The starting design is a 118-residue nanobody that sits against a polysaccharide export outer membrane protein from Gammaproteobacteria incertae sedis. Its three binding loops, CDR1 to CDR3, cover a largely hydrophobic helical patch and the neighbouring strand and loops.

Target: MHYLKLTILFAATLILTACSPGMKMDKNIYDGDMSDTILITPDLVKKLNVNHKNNPIYKVGRQDVLSVKVWGDEGLSAVNDNKNANQKVDDLIVQNSGEIFYPYIGNIKVIGKSIEQIRILLTQKLSKYITNPQISVSVSQYHSKRVHIMGEVRRPKTYVITNVPMSLLDATLLGGIDNATADTQQIYVIRRFKKDKPKIYQFNGEFADTMLLAGQFYLKPNDVVFIAPAGVASWNRVISNILPSANLKAATN

Starting binder: ELQLVESGGGLVQAGGSLTVSCAASGRTFSITAMGWSRQAPGKERELVAVIDDGGRTMYADTVKGRFTISRDNAKNTLYLQMNSLKPEDTAMYYCAAYVDGPVGAIYWGQGTQVTVSG

All complexes here are computed models, and all binding outcomes are predicted from them rather than measured. Numbering runs sequentially along each chain and follows no antibody scheme.

The binder's Thr32, Ala33, Val50 and Tyr98 gather around target Leu173 and Leu174, while its Met58 lies against target Leu169, Met211 and Leu212. Salt bridges join binder Asp53 to target Arg154 and Arg155, and binder Asp100 to target Lys157. Each candidate is made from, and compared with, the best binder so far, called the reference.

Does Thr32→His in CDR1 weaken predicted binding?

Result: No, binding looks essentially unaffected, and the reference stays. Threonine touches target Arg155 and Leu174 and hydrogen-bonds to the Leu173 backbone. Histidine instead rests on Arg155 and hydrogen-bonds to it. The binder shifts, losing its Asp53 salt bridges but gaining contacts elsewhere with target Leu174 and Val164, which may compensate.

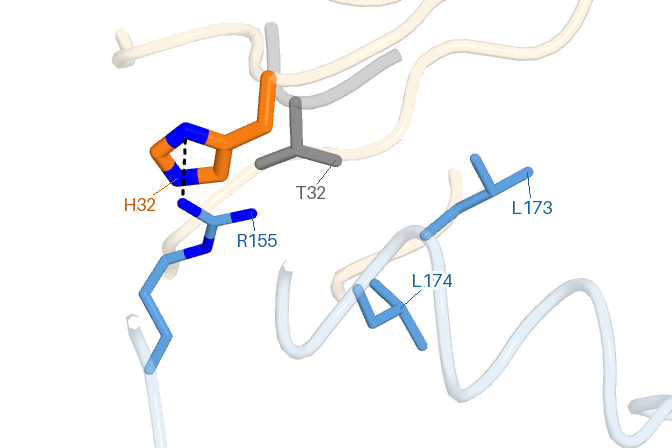
Thr32→His beside target Arg155, Leu173 and Leu174, with the old side chain gray, the new one orange and target residues blue. Here and below, any dashes link polar atoms that lie close in one sampled model; the text goes by what most predictions agree on, which may be fewer bonds.

Suppose Ser30→Gly in CDR1 and Asp52→Thr in CDR2 are introduced. What happens to binding?

Result: It is predicted to weaken. Position 30 has no lasting target contact either way. Aspartate 52 grazes target Leu173 and Asn179, and threonine grazes only Leu173. Such faint contacts do not explain the decline.

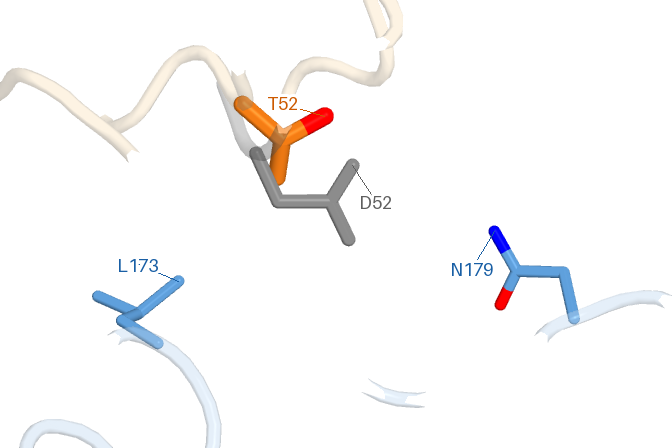
Asp52→Thr beside target Leu173 and Asn179.

Is modelled binding diminished in the Thr32→Tyr candidate?

Result: No, it is about level, so the reference stands. Tyrosine gives up threonine's contacts and makes no stable ones, while binder Ala105 picks up target Leu174. Threonine's hydrogen bond therefore appears dispensable.

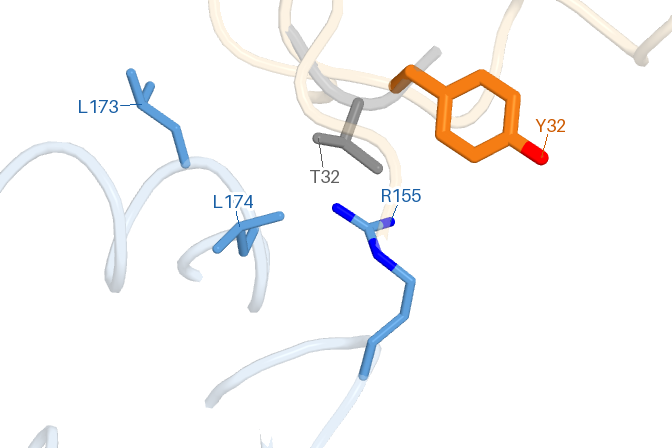
Thr32→Tyr beside target Arg155, Leu173 and Leu174.

If the reference acquires Val50→Asp and Met58→Ile, both in CDR2, which way is binding expected to move?

Result: Downward, most likely. Aspartate still meets target Leu173, but sets a charge against a nonpolar side chain. Isoleucine keeps target Leu212 while losing Leu169 and Met211, and the binder shifts. Either the charge or the shorter reach could be responsible.

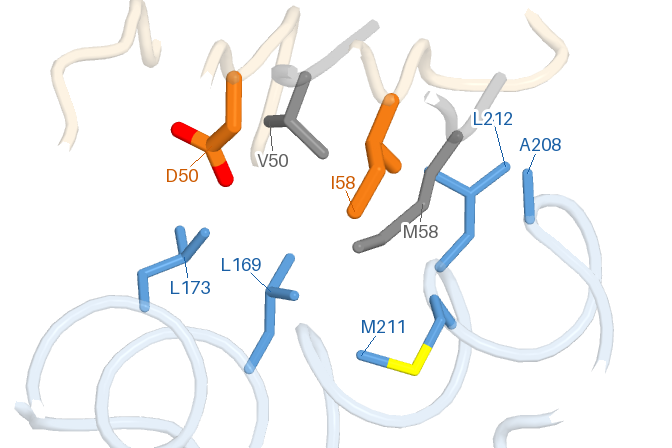
Val50→Asp and Met58→Ile among target Leu169, Leu173, Met211 and Leu212.

Do Thr32→Asp and, in CDR3, Gly101→Asp weaken predicted binding?

Result: Yes, greatly. Beforehand, binder Thr32 lies against target Arg155 and Leu174, and binder Gly101 brushes target Lys157 and Tyr159. The candidate cannot be placed reliably on the target, so neither mutation can be singled out. Nearby positive charges evidently do not guarantee that added acids help.

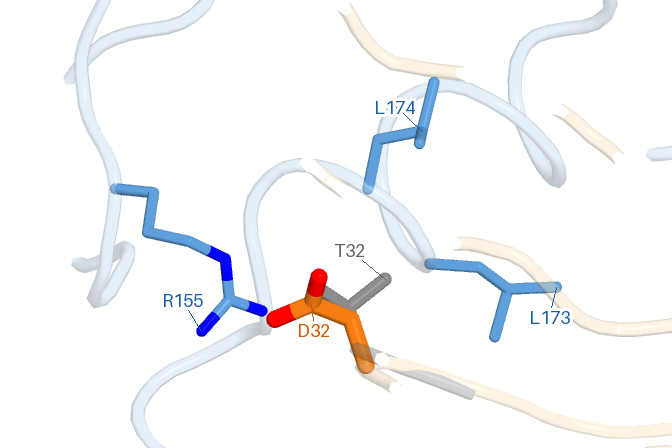
Thr32→Asp, overlaid on the reference pose, beside target Arg155, Leu173 and Leu174.

Suppose Asp100→Leu is introduced into CDR3. What happens to binding?

Result: It is expected to weaken sharply. Aspartate forms a salt bridge with target Lys157, hydrogen-bonds to Tyr159 and touches Arg155. Leucine can supply neither polar interaction, which may be why no dependable binding arrangement emerges.

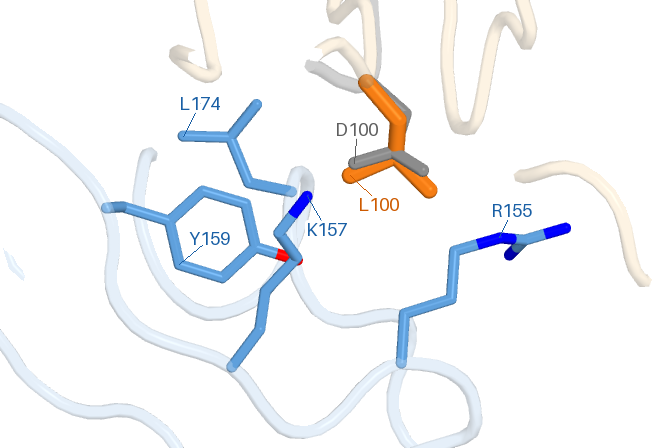
Asp100→Leu beside target Arg155, Lys157, Tyr159 and Leu174.

Is modelled binding diminished in the Asp100→Lys candidate?

Result: Yes, severely, and its placement is uncertain. Lysine would bring a positive charge toward target Lys157 and Arg155. Together with the leucine outcome, this suggests that the site needs aspartate's negative charge and ability to accept hydrogen bonds.

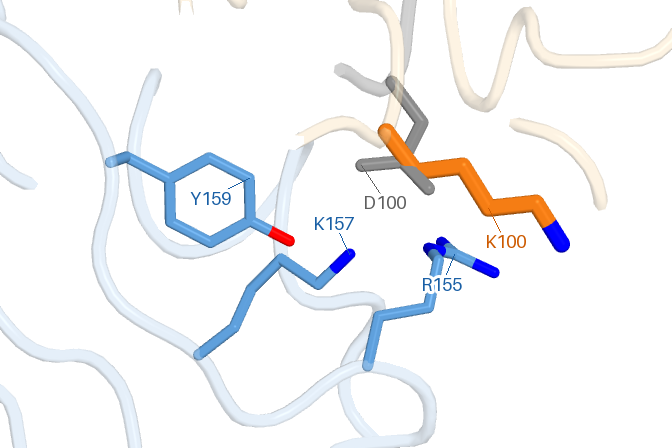
Asp100→Lys beside target Arg155, Lys157 and Tyr159.

If the reference acquires Asp53→Ser and Met58→Lys in CDR2, which way does predicted binding move?

Result: Downward. Serine loses the salt bridges to target Arg154 and Arg155. Lysine keeps only target Met211 from methionine's hydrophobic partners, and the binder repositions. Both losses plausibly matter, but their shares cannot be separated.

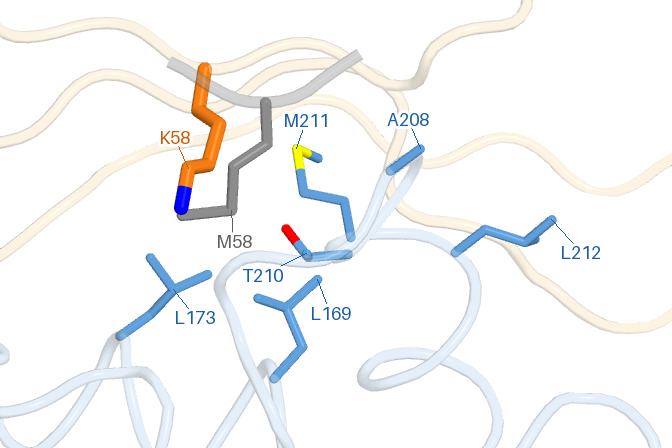
Met58→Lys among target Leu169, Leu173, Met211 and Leu212.

Do Thr32→Ser and, in CDR3, Val99→Pro weaken computed binding?

Result: Yes, by a wide margin, and no convincing complex forms. Valine only skims target Leu174, so its contact explains little. Since position 32 tolerates other replacements, proline may be distorting the backbone between binder Tyr98 and Asp100, though neither mutation is tested alone.

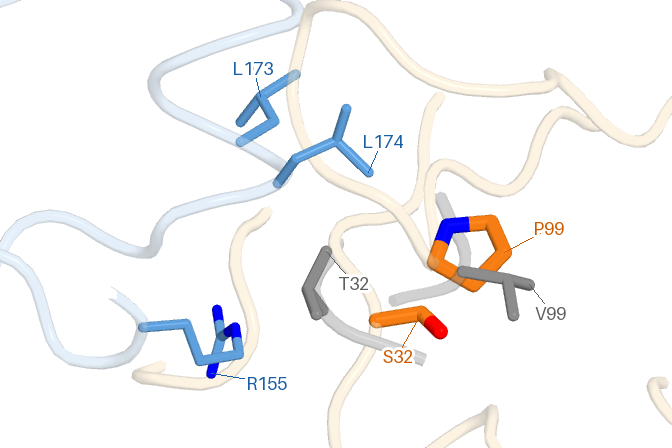
Thr32→Ser and Val99→Pro, overlaid on the reference pose, beside target Arg155, Leu173 and Leu174.

Suppose Val103→Ala is introduced into CDR3. What happens to binding?

Result: It is predicted to improve, and this candidate becomes the reference. Valine presses against target Val160, whereas alanine only lightly touches Tyr159, Val160 and Met166. The contacts do not explain the gain, although a smaller side chain might let the loop settle more comfortably.

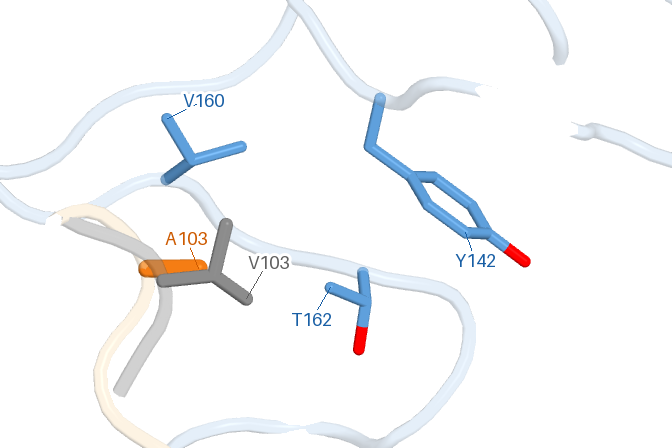
Val103→Ala beside target Tyr142, Val160 and Thr162.

Is modelled binding diminished when Ala33→Tyr is added in CDR1?

Result: Yes, greatly diminished. Both side chains contact target Leu173, but with tyrosine the binder moves. Its Thr32 loses the hydrogen bond to that leucine's backbone, and its Asp53 parts from target Arg154 and Arg155. The ring probably needs more room than this site offers.

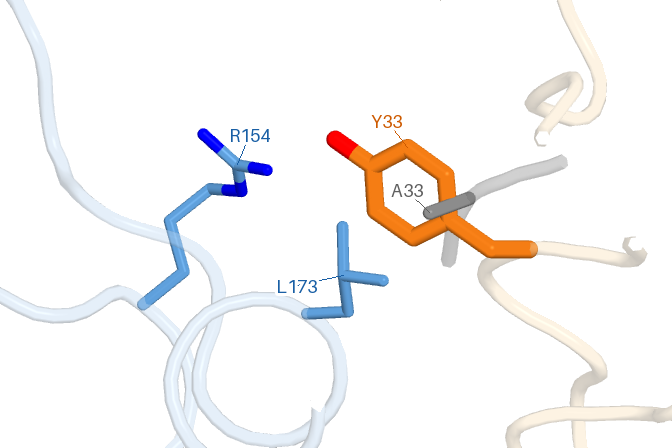
Ala33→Tyr beside target Arg154 and Leu173.

If the reference acquires Ile106→Ala in CDR3, which way is binding expected to move?

Result: Steeply downward. Isoleucine leans on target Asp170 in the reference, while alanine makes no persistent contact. A new backbone hydrogen bond between binder Gly104 and target Val160 does not make up the difference. The drop is large for the contact lost, so isoleucine may also support the loop's shape.

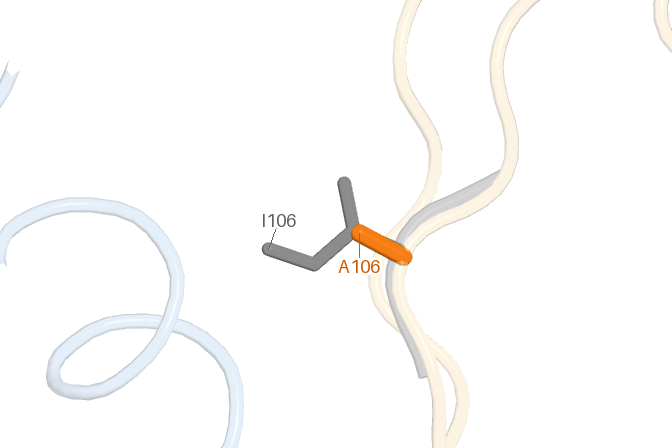
Ile106→Ala, with the reference binder overlaid on the candidate's pose.

Do Gly101→Gln and Gly104→Leu in CDR3 weaken predicted binding?

Result: No, they strengthen it, and both join Ala103 in the new reference. Glycine 104 scarcely reaches target Tyr159 and Leu174, whereas leucine nestles against Met166, Asp170 and Leu174. Glutamine 101 loses glycine's backbone hydrogen bond to target Lys157 and only brushes Lys157 and Tyr159. Leucine's added packing is a plausible explanation, but the gain belongs to the pair.

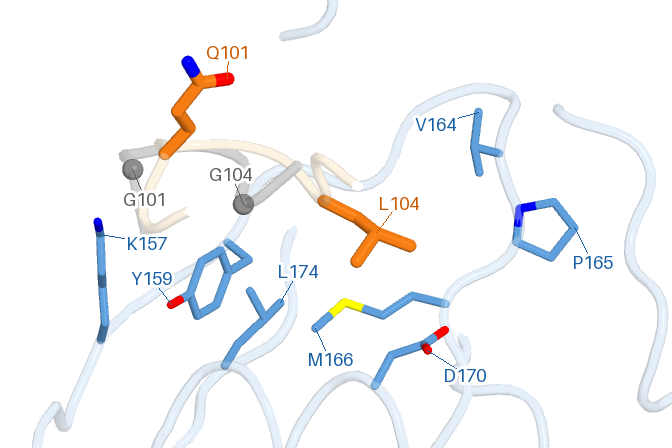
Gly101→Gln and Gly104→Leu among target Lys157, Tyr159, Met166, Asp170 and Leu174.

Suppose Tyr98→Met is introduced into CDR3. What happens to binding?

Result: It is predicted to weaken drastically, leaving no trustworthy placement. Tyrosine hydrogen-bonds to target Asp170 and lies against Asp170, Leu173 and Leu174. Methionine is hydrophobic but lacks the ring and hydroxyl that seem to suit this mixed surface.

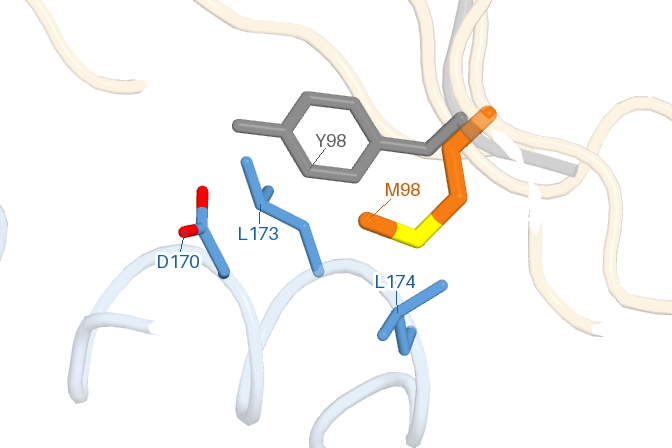
Tyr98→Met, overlaid on the reference pose, beside target Asp170, Leu173 and Leu174.

The best design overall carries Gly101→Gln, Val103→Ala and Gly104→Leu. It is predicted to bind far better than the starting design, and its interface is modelled with confidence.

Final binder: ELQLVESGGGLVQAGGSLTVSCAASGRTFSITAMGWSRQAPGKERELVAVIDDGGRTMYADTVKGRFTISRDNAKNTLYLQMNSLKPEDTAMYYCAAYVDQPALAIYWGQGTQVTVSG

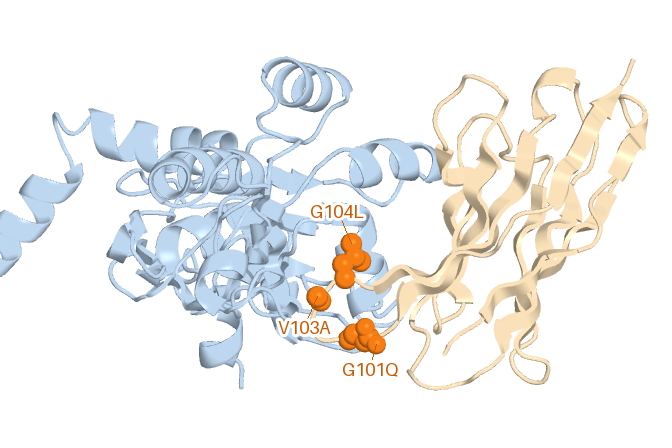
The final complex, with the target pale blue, the binder pale orange and side chains that differ from the start as orange spheres.

Against this target, the predictions favor hydrophobic packing bordered by well-placed acids. The clearest preferences in the binder are tyrosine at 98 against target Asp170, Leu173 and Leu174, aspartate at 100 facing target Lys157 and Tyr159, and a substantial hydrophobic side chain such as isoleucine at 106. Small alanines are favored at binder positions 33 and 103, as is leucine at 104 paired with glutamine at 101. Paired mutations give less direct support for keeping binder Asp53 near the target's arginines, and binder Val50 and Met58 on the hydrophobic patch. Binder position 32 accepts histidine or tyrosine without benefit.

The predictions argue against bulk at binder position 33, a neutral or positive replacement at 100, trimming 106 and removing the ring at 98. More tentatively, they disfavor charges at 50 or 58, proline at 99, aspartates at 32 and 101 together, and glycine at 30 combined with threonine at 52.